Target, an S24 family peptidase from an unclassified Paenibacillus (possibly one domain of the protein): MPCNSPFLKILYQIISSWRRNMGKFSYRATDNSMSGDRIYIGDVLIIEETQSYLPNEICAIANQSDISMLEFRRVEETETGHRLKASNIEIKEEIREHVIIVGRVVMAYRTP

Starting binder, a nanobody: EVQLVESGGGLVQAGGSLRLSCVASGIDIEGRPVAWYRQPPGNERDWVATIMGRKPYVADSVKGRFTVSRDNAKNTLYLQMNSLEPEDTATYYCWDNFFQIWGQGTLVTVSS

Predicted starting complex, target first:
């Protein structure tokens, strides 16, 4: 088994002690889709389980082929569906008719 | 040391059932995504089921047949597999998002 970072173990203990049973979960980011918000692969996000969001909030969106690999986008409702905006310049804005919102990002912890 | 250990695999007849367990040590599995993946012989690893914060999700290919659950007191993730088919033959792995670690796997073989 690979060794785990001591920083991650400390962060895990802090998050576990504060957020347990409060309708939130932690998620370690697997892509750089929100790098314009300084969220990068390996960062720890705190996600509130909710379908309620504002256009300026970062939503966690289910990827139907692998739910464990959440997408992160700002979401605006449109006449034809939902406008999904990443803050990473390399990821184009898209319109998607149906979106499954898992939650919204309420905090992020940068990891070295 | 953080570890995930799967068990419960074996040989089962088509139409049968098996319950897989993934026991975690060094971490609590509550409050973060934990998942089951499977790797059929000679194929890539496919997502099977995830418990996000509190909400379970399963892949379409196993919907209605597989159920994922978690027992926080035993620090164990379960996969209940019913109505097994030969196509379910695979090594089943447990995965943790936070530490991004895999278990060693447990082999499930479904015979006709």
């Amino acid at each position: 088994m690979p060794c785990n970072s001591p920083f991650l173990k400390i962060l895990y203990q802090i998050i576990s002690s504060w957020r347990r049973n409060m309708g939130k979960f932690s998620y370690r980011a697997t892509d750089n889709s929100m790098s314009g918000d300084r969220i990068y692969i390996g960062d720890v996000l705190i996600i509130e389980e909710t379908q309620s969001y504002l256009p300026n909030e970062i939503c966690a969106i289910a990827n139907q082929s692998d739910i464990s690999m959440l997408e992160f986008r700002r979401v605006e409702e449109t006449e034809t569906g939902h406008r999904l905006k990443a803050s990473n310049i390399e990821i184009k804005e898209e319109i998607r008719e149906h979106v499954i919102i898992v939650g919204r990002v309420v905090m992020a912890y940068r990891t070295p | 040391e953080v570890q995930l250990v799967e068990s419960g695999g074996g040989l089962v007849q088509a139409g049968g059932s098996l319950r897989l367990s993934c026991v975690a040590s060094g971490i609590d599995i509550e409050g973060r995504p934990v998942a089951w993946y499977r790797q059929p012989p000679g194929n890539e690893r496919d997502w099977v089921a995830t418990i996000m914060g509190r909400k379970p999700y399963v892949a379409d290919s196993v919907k209605g047949r597989f159920t994922v659950s978690r027992d926080n007191a035993k620090n164990t993730l379960y996969l209940q597999m019913n109505s097994l088919e030969p196509e379910d033959t695979a090594t089943y792995y447990c995965w943790d998002n936070f530490f991004q670690i895999w278990g060693q796997g447990t082999l499930v073989t479904v015979s006709s």

The site centres on the target's strand residues F25 to R28 and a loop containing D66 to M69. Binder CDR1 and CDR3 meet the strand, CDR2 reaches target E49, and CDR2 and the framework cover the loop. Numbering is sequential along each chain and follows no antibody scheme. All structures are models, and every outcome comes from a predicted interface score rather than a measurement.

## Trial 1: G31L/Y57L/Q100E

Binder G31 in CDR1 forms a backbone hydrogen bond with target S26, Y57 in CDR2 rests on target I67, and Q100 in CDR3 grazes target R28. With all three replaced, predicted affinity is lower. L31 adds contact with target S16, L57 retains I67, and E100 forms a salt bridge with R28, but binder T50 loses its hydrogen bond to target S68. No single substitution can be blamed.

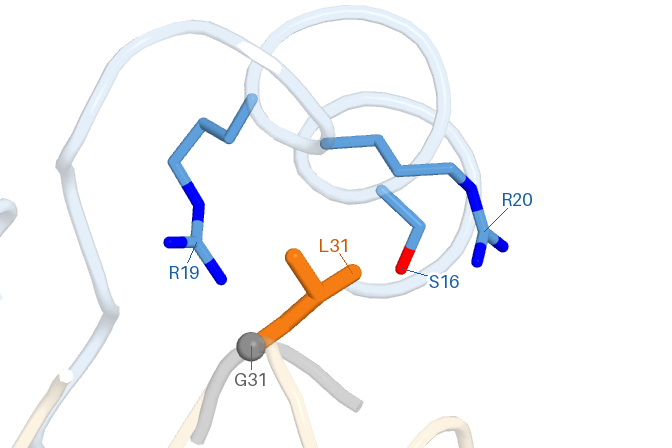
G31L near target S16, R19 and R20, with the old side chain gray, the new one orange and target residues blue. Each close-up shows one of several predicted models, with close polar atoms joined by dashes; the description keeps to bonds found in a majority of the models.

## Trial 2: Y57V

Binder Y57, lying against target I67, becomes valine. The prediction is about level with the start, which is retained. V57 still reaches I67, suggesting that this hydrophobic contact does not require a ring.

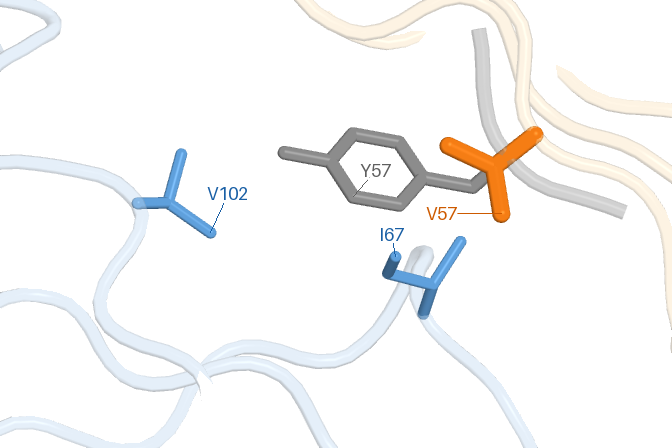
Y57V with target I67 and V102.

## Trial 3: R32T

Binder R32 in CDR1 only brushes target Y12, F25 and S26. The threonine variant comes out ahead in the prediction and becomes the best design so far. T32 sits against Y12 and hydrogen-bonds to it through the backbone, while binder G31 gains hydrogen bonds to target R19 and S26. A short, neutral side chain may let CDR1 settle closer.

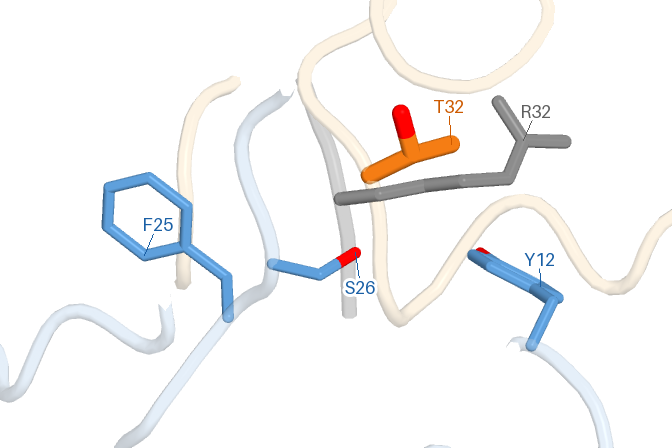
R32T with target Y12, F25 and S26.

## Trial 4: A35P

Binder A35, at the end of CDR1, has marginal contact with target S68. Proline leaves predicted affinity essentially unchanged and is not kept. P35 meets S68, but binder T50 loses its hydrogen bond there and binder W95 leaves target S68 and M69, so gains and losses may cancel.

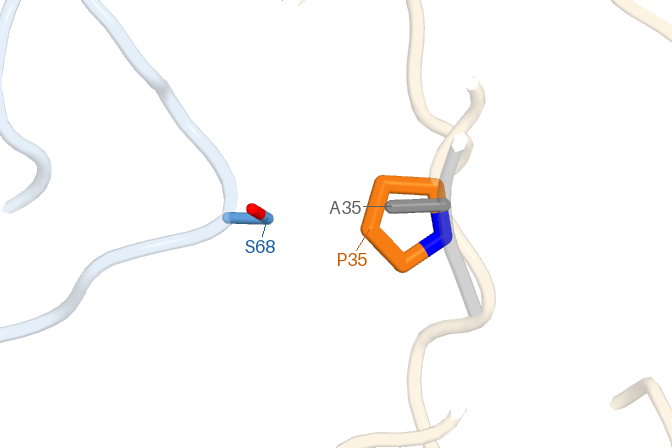
A35P beside target S68.

## Trial 5: N97Q

Binder N97 in CDR3 lies against target Y27 and R28 and hydrogen-bonds to the R28 backbone. Glutamine is superior by the score and is carried forward with R32T. Q97 preserves the hydrogen bond and the Y27 contact, while CDR1 loses some contacts and binder R54 gains target M22 and G23. The longer amide may seat the binder better, though the contacts offer no clear explanation.

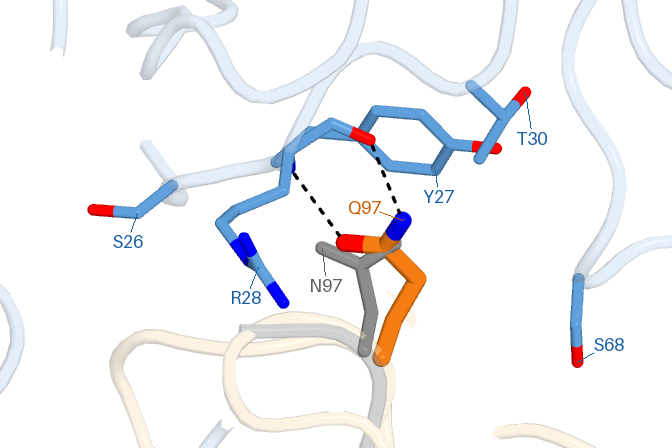
N97Q with target S26, Y27, R28, T30 and S68.

## Trial 6: F98L

Binder F98 in CDR3 touches target L8, Y12, S26, R28 and V44, with a backbone hydrogen bond to R28. The leucine variant ties approximately with the best design so far and is set aside. L98 retains R28 and V44, so the ring's wider reach appears dispensable.

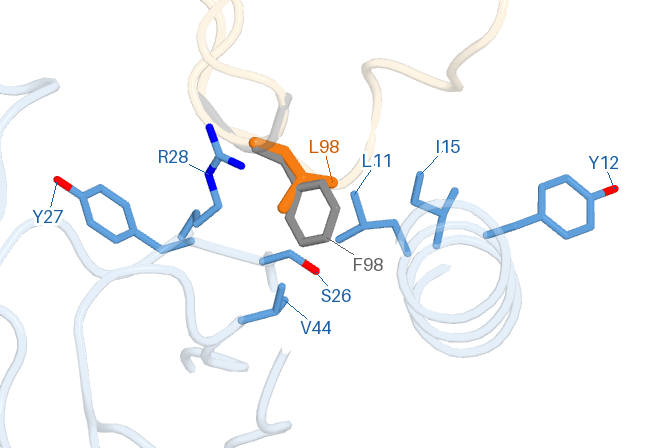
F98L with target Y12, S26, R28 and V44.

## Trial 7: Q100E

Binder Q100 sits at the fringe of target C3, R28 and T30. Glutamate makes no clear difference to the prediction and is not retained. E100 forms a salt bridge with target R28 and a hydrogen bond to the target's M1 backbone. At this edge, such bonds may only repay the cost of displacing water.

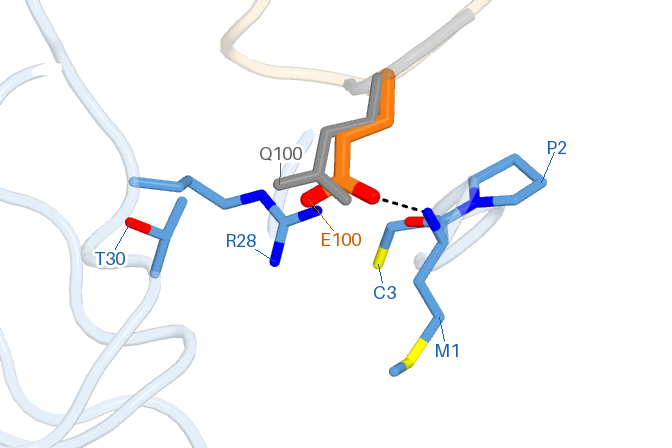
Q100E with target M1, P2, C3, R28 and T30.

## Trial 8: E30Q

Binder E30 in CDR1 now only skims target R19. Predicted affinity holds steady with glutamine, and E30 stays. Q30 has no lasting contact with the target, consistent with a charge that contributes little here.

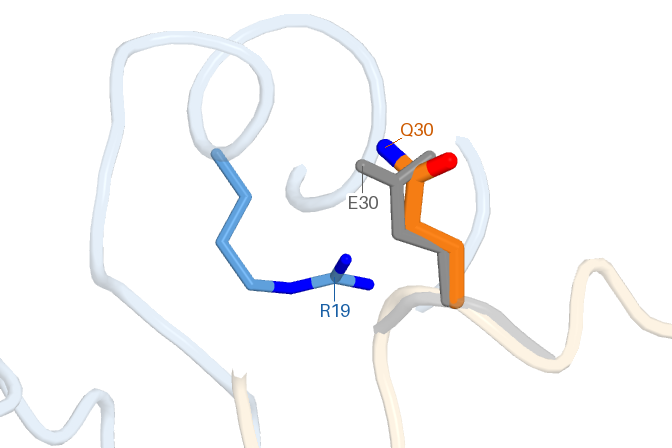
E30Q near target R19.

## Trial 9: P33L/F98L

Binder P33 in CDR1 touches target F25, while F98 spans target L8, Y12, S26, R28 and V44. With leucine at both positions, predicted affinity is higher, and both join the best design so far. L33 extends across target F25, Y27 and S68, and L98 keeps V44 and the backbone bond to R28. Because F98L alone is neutral on the same background, the gain probably comes from L33 filling space between the strand and loop, alone or together with L98.

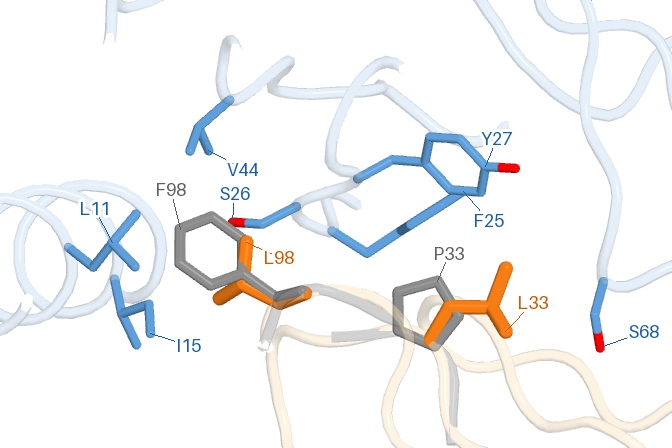
P33L and F98L with target F25, S26, Y27, V44 and S68.

## Trial 10: F99V

Binder F99 in CDR3 leans on target L8. Valine scores about the same and is not adopted. V99 only grazes target L8, L11 and R28, implying that the original contact is worth little.

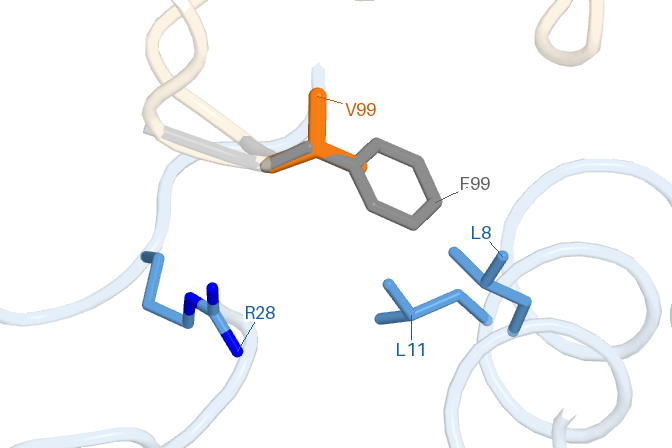
F99V with target L8, L11 and R28.

## Trial 11: L33N/G53D/L98Y

Binder L33 covers target F25, Y27 and S68, G53 in CDR2 lies near target E49, and L98 contacts target S26, R28 and V44. The triple variant comes out behind in the prediction and is dropped. N33 largely loses the leucine's contacts, and D53 puts a negative charge beside E49, although Y98 adds hydrogen bonds to the backbone of target L8 and Y12. Lost hydrophobic contact and charge repulsion are both plausible causes, but neither is isolated.

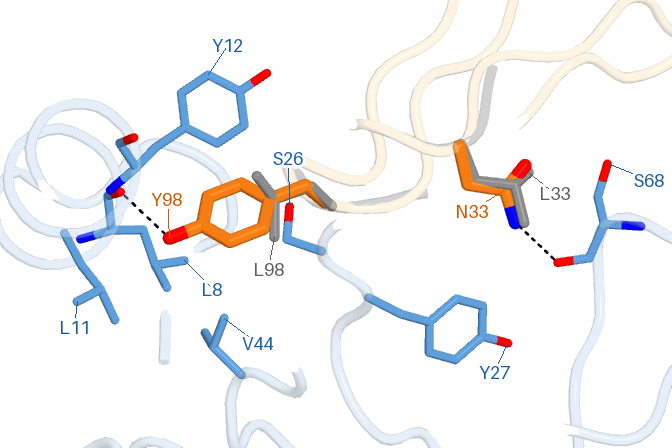
L33N and L98Y with target L8, Y12, S26, Y27, V44 and S68.

## Trial 12: Q97E

Binder Q97 rests against target Y27 and R28 and hydrogen-bonds to the R28 backbone. Glutamate is inferior by the score, so Q97 remains. E97 shows the same contacts, which therefore do not explain the decline. It forms no salt bridge with R28, and an unpaired charge may be costly where either neutral amide is accommodated.

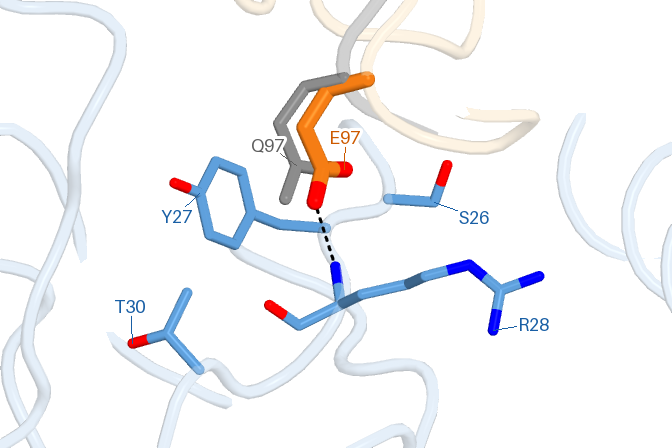
Q97E with target S26, Y27, R28 and T30.

## Trial 13: D28T/R54V/K55R

Binder D28 in CDR1 has no consistent partner. In CDR2, R54 makes a salt bridge and a backbone hydrogen bond with target E49, and K55 is loosely near target E49 and Q51. Together the substitutions give higher predicted affinity, and all three are carried forward. T28 remains out of contact, V54 meets target G23, and R55 lies against E49. The salt bridge is gone, but binder G53, V54 and R55 all hydrogen-bond to E49 through their backbones. This cradle may explain the gain, though credit cannot be divided among the substitutions.

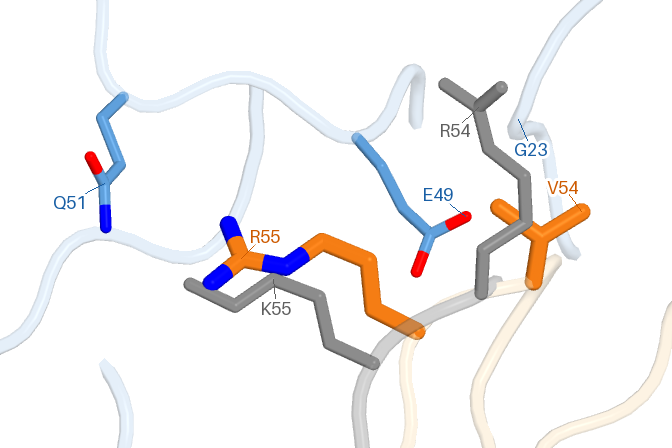
R54V and K55R with target G23, E49 and Q51.

## Trial 14: L33Y/M52Y

Binder L33 contacts target F25, Y27 and S68, and M52 in CDR2 contacts target F25, I67 and V102. The double tyrosine variant comes out far behind in the prediction and is discarded. Both tyrosines hydrogen-bond to the S68 backbone, but Y33 loses F25, Y52 loses I67, and binder T50 separates from S68. Two rigid rings probably crowd a space that suits flexible aliphatic chains, although either could be chiefly responsible.

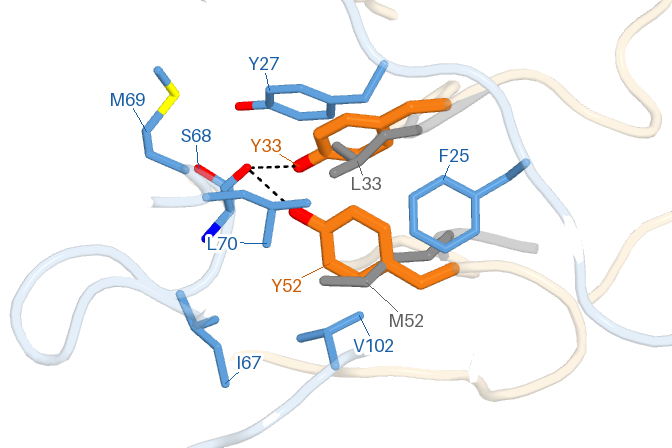
L33Y and M52Y with target F25, Y27, I67, S68, L70 and V102.

## Trial 15: E30D/G31I

Binder E30 makes no persistent contact, and G31 pairs backbone to backbone with target S26. Predicted affinity is lower for this variant, and the best design so far stands. D30 gains a salt bridge with target R19, and I31 reaches target I15 while keeping the S26 bond, so the new contacts do not account for the result. As in trial 1, the decline accompanies loss of G31, whose flexibility may matter, but neither trial changes it alone.

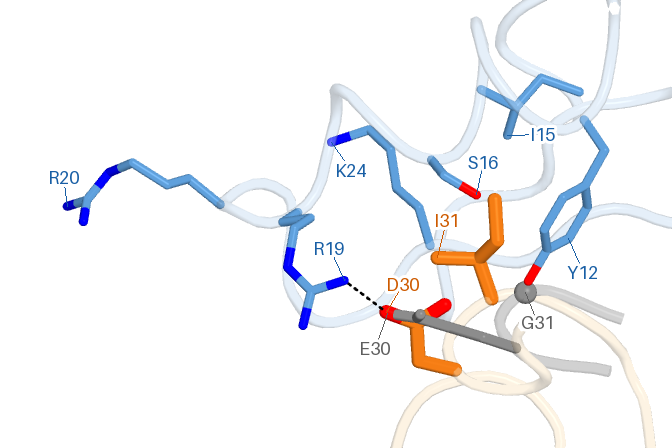
E30D and G31I with target Y12, I15, S16, R19, R20 and K24.

## Trial 16: F99R

Binder F99 at this point has no stable contact with the target. Arginine leaves the score about where it was and is not kept. R99 also finds no partner, which, with the valine result, suggests a tolerant position.

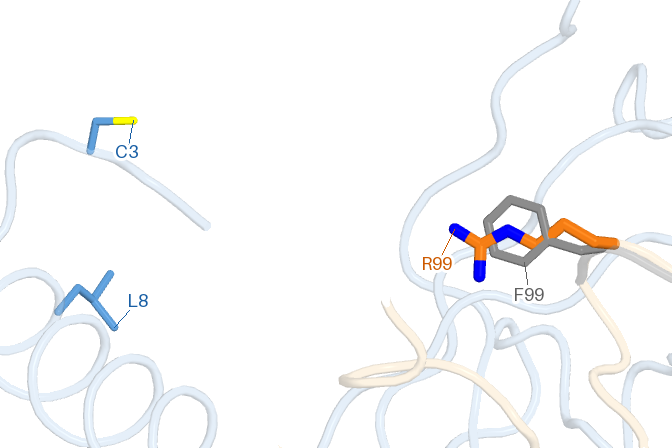
F99R near target C3 and L8.

## Overall design and target preferences

The best design overall comes from trial 13 and carries D28T/R32T/P33L/R54V/K55R/N97Q/F98L. Its predicted affinity is much higher than that of the start, and its interface is modelled with confidence.

Final sequence: EVQLVESGGGLVQAGGSLRLSCVASGITIEGTLVAWYRQPPGNERDWVATIMGVRPYVADSVKGRFTVSRDNAKNTLYLQMNSLEPEDTATYYCWDQLFQIWGQGTLVTVSS

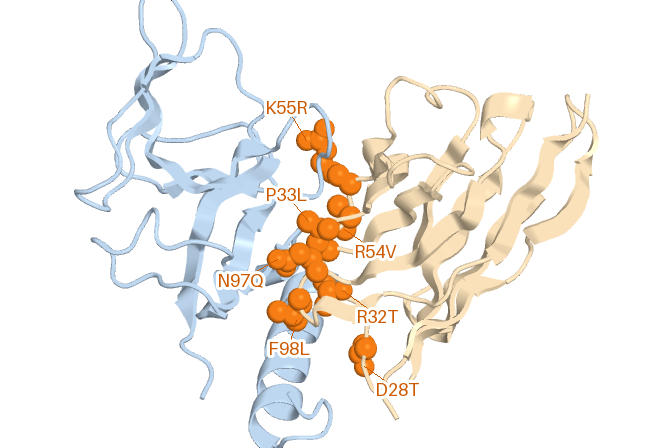
The final complex, with the target pale blue, the binder pale orange and side chains that differ from the start as orange spheres.

The predictions favor a hydrophobic centre surrounded by hydrogen bonds involving backbone atoms. Aliphatic binder L33 and M52 cover target F25 and its neighbours. Along the target strand, binder G31 bonds to S26, while the neutral amide of Q97 and the backbone of L98 hold R28. Position 98 accepts leucine or phenylalanine against target V44, and threonine is preferred to arginine at position 32. Binder Y37 and T50 supply hydroxyls to target D66 and S68, while W47, W95 and a hydrophobic residue at 57 cover target I67 and M69. The backbone of binder residues 53 to 55 holds target E49 without needing a salt bridge.

The predictions disfavor glutamate at binder position 97 and, strongly, tyrosines at 33 and 52 together. On evidence from combined substitutions only, they also argue against a bulky residue at 31, asparagine at 33 and an acid at 53. The single substitutions tried at peripheral positions 30, 99 and 100 bring no predicted benefit, even when one adds a salt bridge.